# Side-chain changes in a nanobody designed against RE1-silencing transcription factor

The target is RE1-silencing transcription factor from Cacopsylla melanoneura, possibly just one domain of it.

Target sequence: MGFVAQNSQDIHTCVHCMSFASSNVNALIQHGKKCTSVYRPDPYKFKFACFACNHFSYHKGNIVSHTRKHLGDKPFKCHLCEYQSIQKVCLKIHLKNKHSLEMQEIRKKF

The site consists mostly of loops, including the target's Q9 to S19 stretch, T36, S37, F51, A52 and N54, together with the helical K69 to L71 and their neighbors. The binder is a 124-residue nanobody, numbered sequentially along its chain rather than by an antibody scheme.

Starting binder sequence: QVQLVESGGGLVQAGDSLRLACAASGITDSIIAMGWFRQAPGKEREYIARILVANGSTYYADSVKGRYTISRDNAKNTAYLQMNSLKPEDTANYYCAALATLGGYYNRAIRAYWGQGTQVTVSS

Backbone model:
Amino acid sequence: MGFVAQNSQDIHTCVHCMSFASSNVNALIQHGKKCTSVYRPDPYKFKFACFACNHFSYHKGNIVSHTRKHLGDKPFKCHLCEYQSIQKVCLKIHLKNKHSLEMQEIRKKF
Amino acid sequence: QVQLVESGGGLVQAGDSLRLACAASGITDSIIAMGWFRQAPGKEREYIARILVANGSTYYADSVKGRYTISRDNAKNTAYLQMNSLKPEDTANYYCAALATLGGYYNRAIRAYWGQGTQVTVSS
């Protein structure tokens, strides 16, 4: 049994409207902007709703990272141990702190 | 797999109340939301209410807001729809839906499951 790559091809249904479904992370995030079954206490501050819970963000990068947690998608994998991360910056910090790698080495191919 | 069975439908008069139940069985640990839809003859299916398992957050369509209350029994994986001040326009087949996560690390889809429906008829 070889290593099986994890990706975002599983189909996910929005918990708020119980109807919209997609396998695409960007489509799920775009739906979270438009879903009318989401209560938005401040529509300007709560631009992006998570499809899977009551989390909001007005920064796209933050909602992308949050959404990847629900999908179990941790694309930034340490080559030296079992550590995985949703965010590239978290892997860089892990490599520095746990494996004593210099930032120059980390940056060469990122 | 998750199975859903609705109950509590029937014939009532305008102004009456009914309580529907949706009992979930099977792999119920994975349920993250339960909700209700309805479909009147010749009309498209209408989304009316849902409850999130994690924090009890609710949604109601404007057509039922203030008259319907969704709740869930924490121990039984059963969602309830309390329907008050019923109108002839509420006549429909009512369907329960649940969303559940499936599989392990490699299959984390959020899938929808549906009951077969229970009829509510409100006479004037």
């Amino acid at each position: 049994m070889g290593f099986v790559a994890q990706n975002s091809q599983d189909i996910h249904t929005c918990v708020h409207c119980m109807s919209f479904a997609s396998s695409n992370v960007n489509a799920l995030i775009q739906h979270g902007k438009k879903c009318t079954s989401v209560y938005r206490p401040d529509p300007y501050k709560f631009k992006f709703a998570c499809f899977a819970c009551n989390h909001f963000s007005y920064h796209k990068g933050n909602i992308v990272s949050h959404t990847r947690k629900h999908l179990g998608d941790k694309p930034f994998k340490c080559h030296l141990c079992e550590y995985q991360s949703i965010q590239k910056v978290c892997l860089k910090i892990h490599l520095k702190n746990k494996h004593s790698l210099e930032m120059q080495e980390i940056r060469k191919k990122f | 797999q998750v199975q859903l069975v609705e109950s509590g439908g029937g014939l009532v008069q305008a102004g009456d109340s009914l309580r529907l139940a949706c009992a979930a069985s099977g792999i119920t640990d994975s349920i993250i939301a339960m909700g209700w839809f309805r479909q009147a003859p010749g009309k498209e299916r209408e989304y009316i209410a849902r409850i999130l398992v994690a924090n009890g957050s609710t949604y109601y369509a404007d057509s039922v807001k203030g008259r319907y209350t969704i709740s869930r029994d924490n121990a039984k994986n059963t969602a309830y729809l309390q329907m008050n001040s019923l109108k002839p326009e509420d006549t429909a087949n009512y369907y329960c839906a649940a969303l559940a996560t499936l599989g392990g690390y490699y299959n984390r889809a959020i899938r929808a499951y549906w009951g077969q429906g229970t009829q509510v008829t409100v006479s004037s």

All structures and binding effects here are computed by modelling the interface, and none is measured. Each variant is compared with the parent sequence, the best design up to that point.

## Y to I at position 105

With Y to I at position 105, the binder's predicted hold on the target is essentially unchanged. This CDR3 tyrosine only grazes the target's K77, and isoleucine finds no steady partner, so the ring appears dispensable. The pose shifts, and the binder's R108 gains a backbone hydrogen bond to the target's H12. The parent sequence stays.

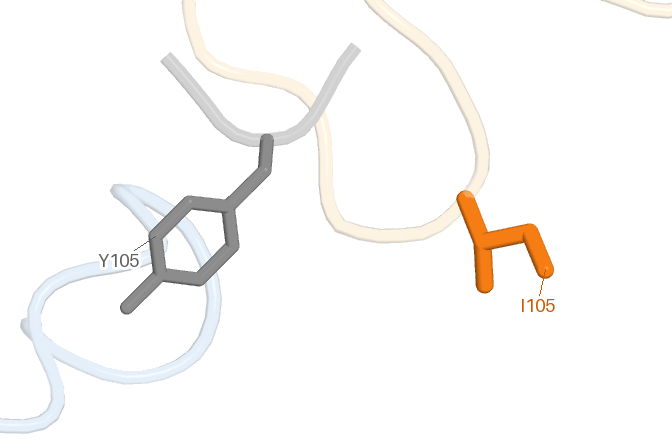
Y to I at position 105, old binder overlaid on the new pose, with the old side chain gray and the new one orange; target residues, blue in close-ups, are too distant to appear. These views use one predicted model apiece and draw its polar contacts as dashes; some don't hold up in repeat predictions, and the text doesn't count them.

## A to L at position 112

Carrying A to L at position 112, the binder forms a modelled interaction that roughly matches the parent's. In CDR3, alanine brushes the target's T13, while leucine merely brushes M18. Elsewhere, the binder's N107 gains packing on the target's G72, and its R50 loses a hydrogen bond to H16. The change is not kept.

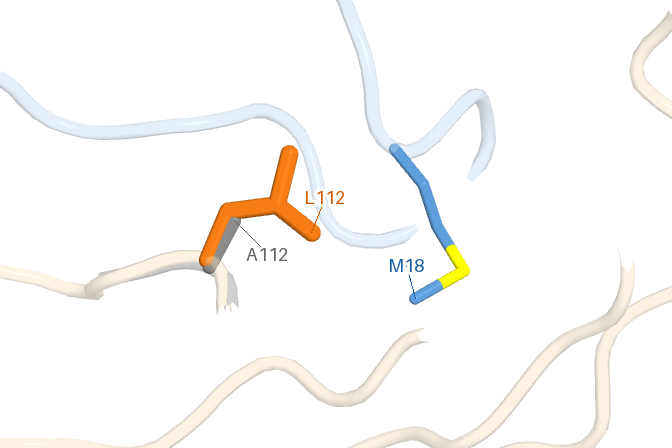
A to L at position 112 near the target's M18, old binder overlaid on the new pose.

## S to K at position 57

Our model suggests that S to K at position 57 severely hinders recognition of the target. The CDR2 serine hydrogen-bonds to the target's N54, whereas the lysine variant cannot be placed reliably. A long, charged side chain may be unable to reproduce that short-range bond. Serine stays.

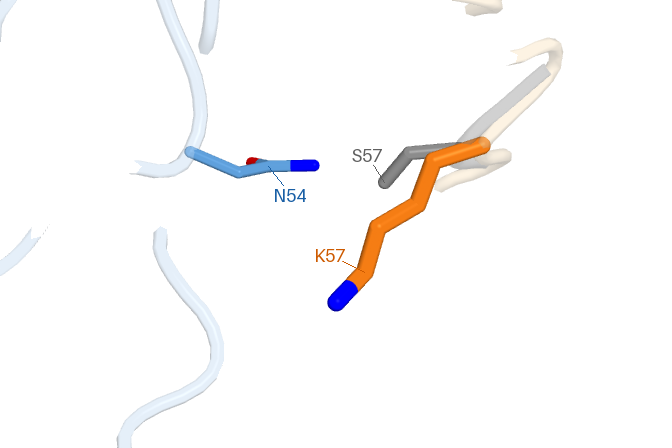
S to K at position 57, overlaid on the earlier pose beside the target's N54.

## I to Y at position 110

As a result of I to Y at position 110, predicted affinity is lost. This CDR3 isoleucine packs against the target's F51 and A52, while its backbone hydrogen-bonds to T13. The variant's binding mode is uncertain, but a larger ring could crowd the hydrophobic patch and pull the backbone out of line. Isoleucine is retained.

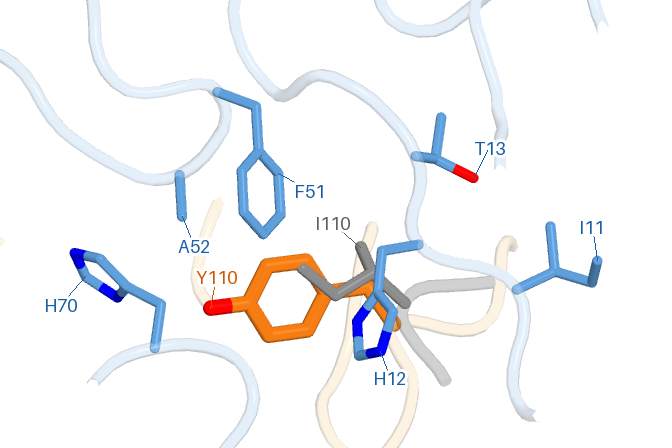
I to Y at position 110 with the target's H12, T13, F51 and A52.

## L to D at position 99

Given L to D at position 99, the variant is expected to fall far short of the parent in binding. Leucine, in CDR3, rests on the target's T13, V15 and M18; aspartate yields no dependable pose. Burying a carboxylate against this largely nonpolar surface probably costs water contacts that nothing replaces. The change is discarded.

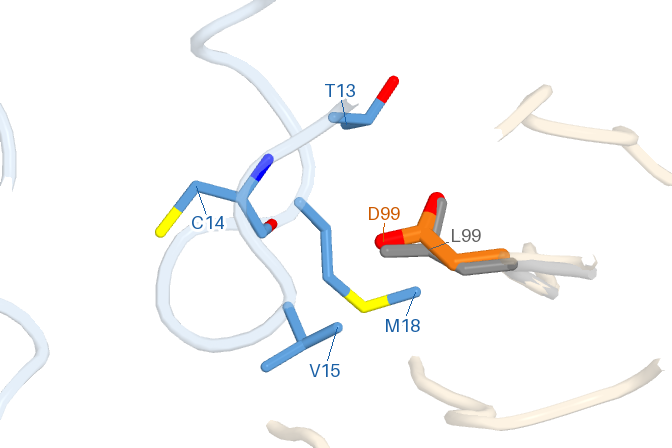
L to D at position 99, overlaid on the earlier pose with the target's T13, V15 and M18.

## Y to R at position 59

With Y to R at position 59, the binder's modelled hold is much weaker. The CDR2 tyrosine lies against the target's S37, and the arginine variant settles into no clear arrangement. A flexible, charged chain may be a poor substitute for a flat ring here. Tyrosine stays.

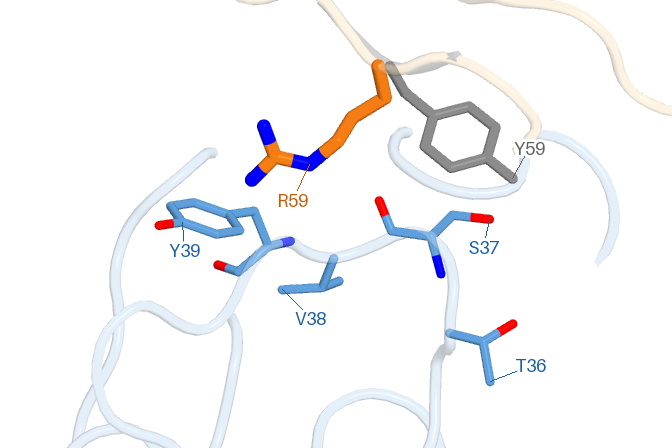
Y to R at position 59, overlaid on the earlier pose near the target's T36 to Y39.

## A to W at position 33

Carrying A to W at position 33, the binder is predicted to interact far more weakly than the parent. This CDR1 alanine lightly touches the target's V15 and M18. Tryptophan leaves the complex poorly defined, possibly because the gap is too narrow for it. Alanine is retained.

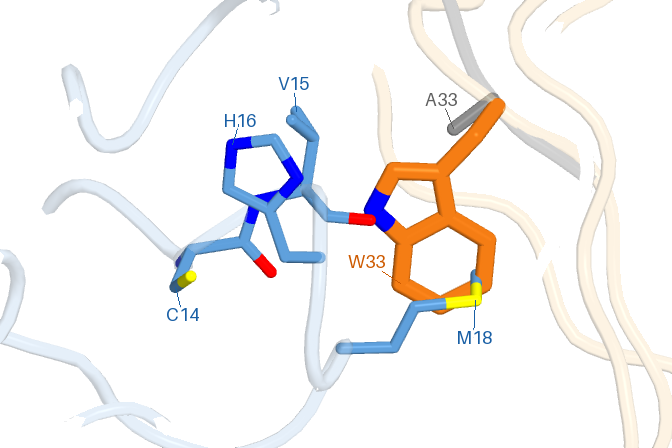
A to W at position 33, overlaid on the earlier pose with the target's V15, H16 and M18.

## Y to F at position 106

Our model suggests that Y to F at position 106 hardly affects recognition. The CDR3 tyrosine's packing on the target's V4 gives way to no lasting contact, while the binder's R108 gains packing on the target's H70. The hydroxyl seems to matter little in this background. The parent sequence stays.

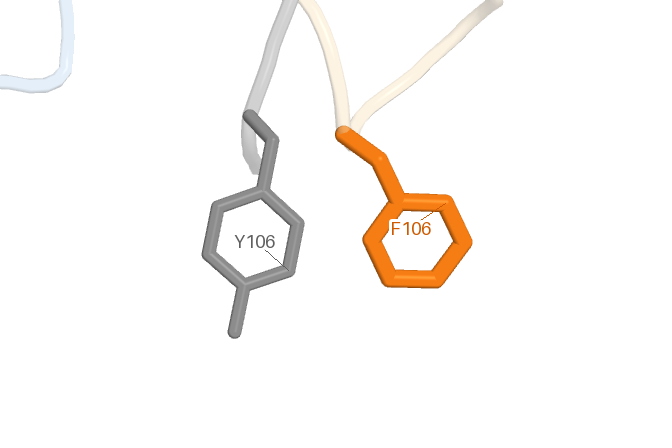
Y to F at position 106, old binder overlaid on the new pose, with no target residue near enough to draw.

## L to V at position 99

As a result of L to V at position 99, predicted affinity is gained. Valine covers the same target residues as leucine, T13, V15 and M18, while the binder's R50 loses hydrogen bonds to the target's H16 and V15 backbone. These contacts do not explain the gain, though a compact side chain that remains nonpolar, unlike aspartate, may fit more comfortably. This variant becomes the parent sequence.

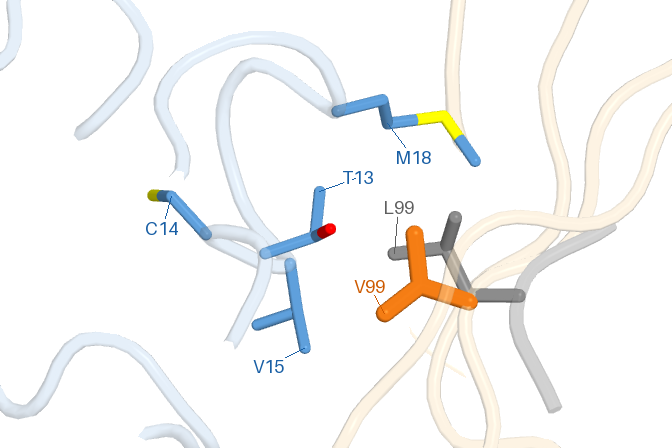
L to V at position 99 with the target's T13, V15 and M18.

## R to K at position 111

Given R to K at position 111, the variant is expected to bind about as well as the parent. The CDR3 arginine hydrogen-bonds to the backbone of the target's I11, whereas lysine keeps the charge but only skims T13. That bond therefore seems nonessential. The change is not kept.

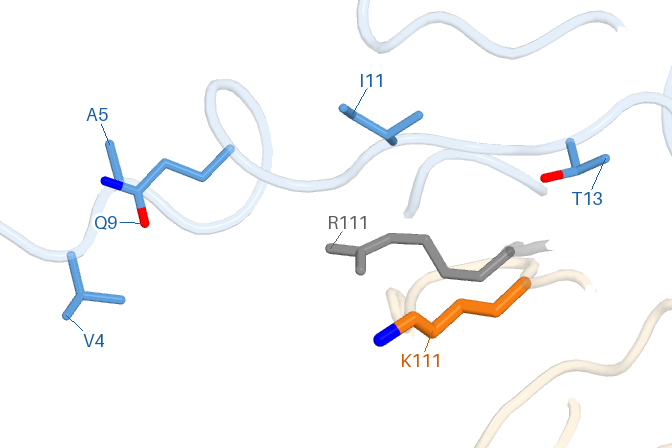
R to K at position 111 near the target's Q9, I11 and T13.

## Y to F at position 59

With Y to F at position 59, the binder's computed hold is about the same. Phenylalanine lies against the target's S37 as tyrosine does, although the binder's A33 loses its packing on the target's V15. The ring, rather than the hydroxyl, appears to be what counts. The parent sequence stays.

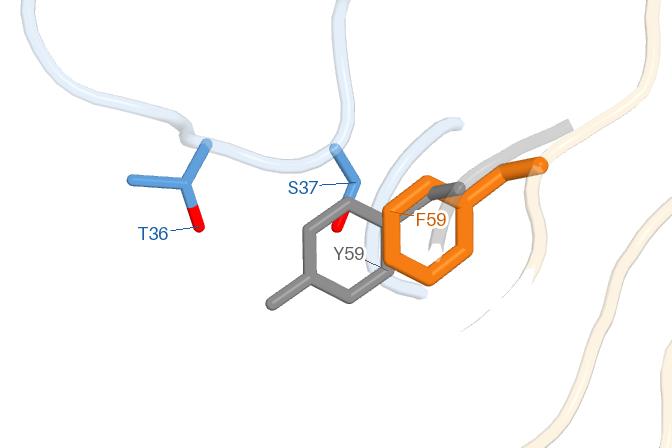
Y to F at position 59 beside the target's T36 and S37.

## Y to L at position 59

Carrying Y to L at position 59, the binder forms a far weaker predicted interaction than the parent. The ring that covers the target's S37 is gone, and no reliable pose emerges. Since phenylalanine is tolerated, hydrophobicity alone seems insufficient without aromatic shape and reach. The change is discarded.

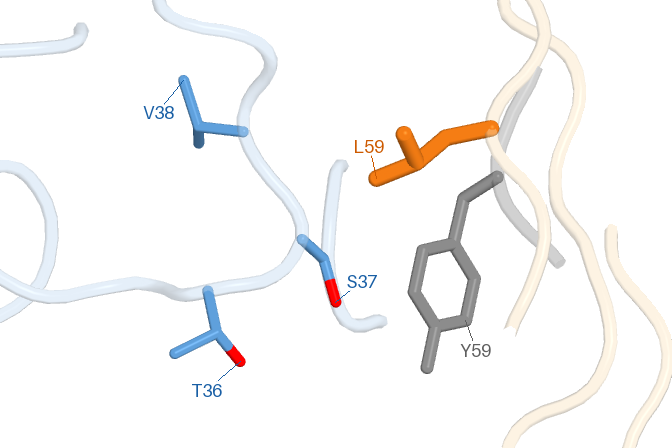
Y to L at position 59 with the target's T36, S37 and V38.

## Y to R at position 59, with V99 present

Our model suggests that Y to R at position 59 greatly hinders recognition in this parent too. Arginine packs on the target's S37, like tyrosine, and adds hydrogen bonds to the T36 and S37 backbone. The binder's R50 regains its bond to the target's H16 and its A112 packs on T13, but its Y47 loses packing on M18. The added bonds evidently do not compensate for the missing ring, so tyrosine stays.

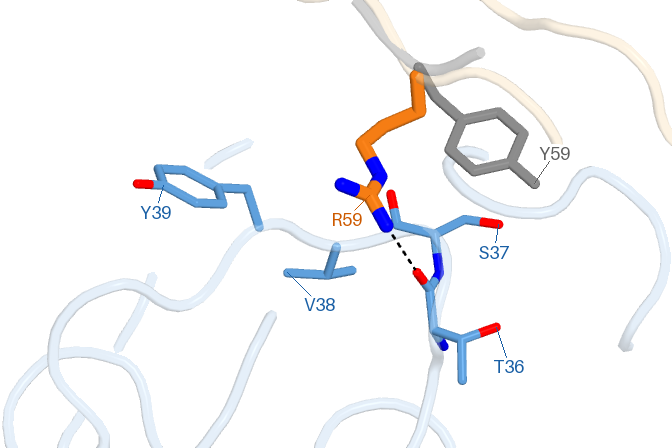
Y to R at position 59 with the target's T36 to Y39.

## A to F at position 33

As a result of A to F at position 33, much predicted affinity is lost. In this parent, alanine sits against the target's V15. Phenylalanine, like tryptophan, leaves the binder's placement uncertain, again suggesting too little room. Alanine is retained.

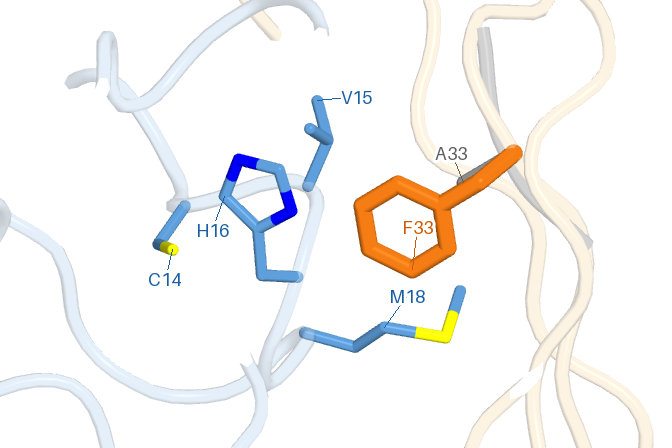
A to F at position 33, overlaid on the earlier pose with the target's V15, H16 and M18.

## L to R at position 52

Given L to R at position 52, the variant is expected to bind far less well than the parent. The CDR2 leucine packs on the target's V15; arginine instead hydrogen-bonds to N54. The binder's Y47 gains packing on the target's H16, but its A33 loses V15 and its R50 loses a bond to the S37 backbone. Uncovering the nonpolar V15 plausibly outweighs the new contacts. Leucine stays.

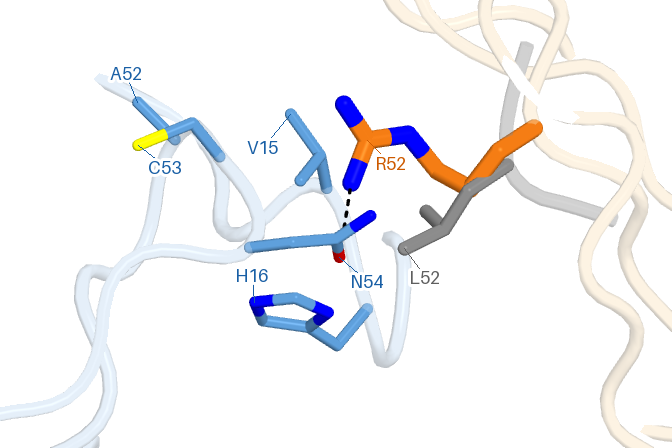
L to R at position 52 with the target's V15, H16 and N54.

## A to L at position 33

With A to L at position 33, the binder's predicted hold is much weaker. Alanine fits against the target's V15, but leucine gives no trustworthy pose. As this nonaromatic residue fares like both aromatic ones, size is the likely obstacle. The change is discarded.

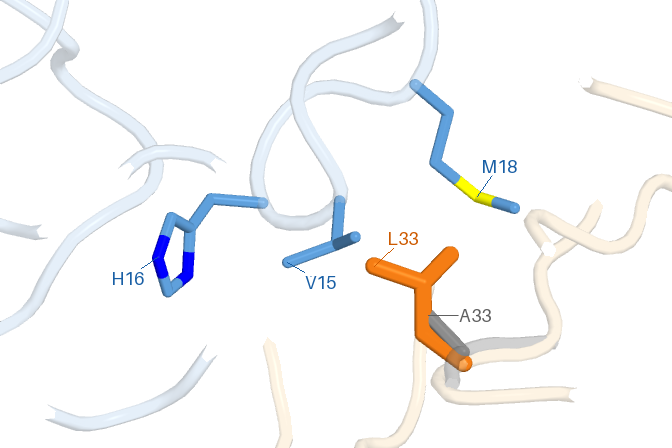
A to L at position 33, overlaid on the earlier pose with the target's V15, H16 and M18.

## A to V at position 109

Carrying A to V at position 109, the binder forms a modelled interaction far stronger than the parent's. The CDR3 alanine only grazes the target's I11 and H12, whereas valine packs against H12. The binder's Y47 and Y106 gain packing on the target's H16 and K74, respectively, and its R108 bonds to the K69 backbone, although its V99 loses packing on T13. The added methyl groups may fill a gap and steady the loop. This variant becomes the parent sequence.

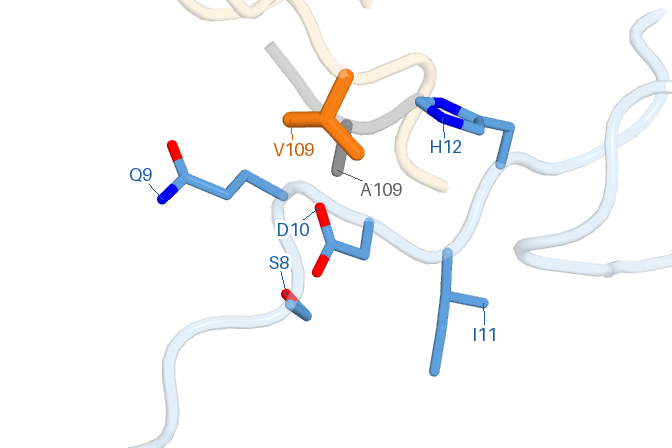
A to V at position 109 with the target's S8 to H12.

## R to Y at position 111

Our model suggests that R to Y at position 111 hinders recognition. In this parent, arginine just brushes the target's Q9. Tyrosine packs on I11 and A21 and pairs backbones with I11, but the binder adopts a different pose. Given that lysine was tolerated earlier, a flexible, positive side chain may better suit the parent's arrangement. Arginine stays.

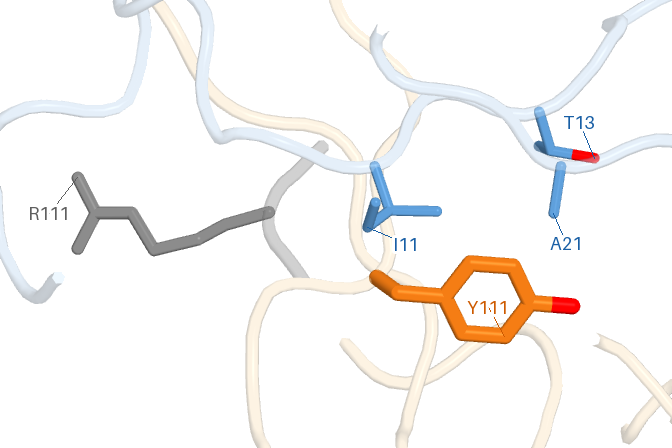
R to Y at position 111 near the target's I11, T13 and A21, old binder overlaid on the new pose.

## What the predictions favor

The best design carries L to V at position 99 and A to V at position 109. Its interface is modelled confidently, and its predicted binding is far better than that of the starting design.

Final binder sequence: QVQLVESGGGLVQAGDSLRLACAASGITDSIIAMGWFRQAPGKEREYIARILVANGSTYYADSVKGRYTISRDNAKNTAYLQMNSLKPEDTANYYCAAVATLGGYYNRVIRAYWGQGTQVTVSS

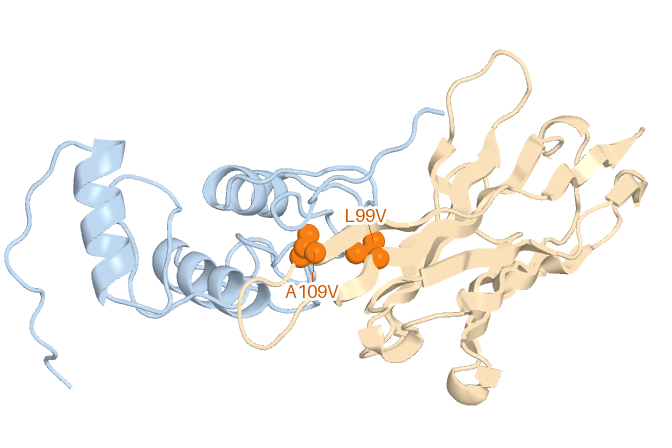
The final complex, with the target pale blue, the binder pale orange and the changed side chains as orange spheres.

The predictions favor close nonpolar packing around the target's V15 and M18. The binder's I32, A33, L52 and V99 cover V15, and its F37, Y47, R50, A97 and V99 meet M18, while Y47 and R50 also hydrogen-bond to the target's H16. In CDR3, V109 lies on the target's H12, and I110 packs on F51 and A52 while pairing backbones with T13. The binder's R108 bonds to the target's K69 to L71 backbone, and its Y106 rests on K74, P75 and I86.

Among the side chains tested, the model prefers alanine at binder position 33, leucine at 52, serine at 57, an aromatic ring at 59, valine at 99 and 109, isoleucine at 110, and arginine or lysine at 111. Positions 105, 106 and 112 tolerate the single changes tried in the starting design. The predictions argue against bulk at 33, tyrosine at 110 or 111, leucine at 59, and the charged replacements tried at 52, 57, 59 and 99, even where these add hydrogen bonds.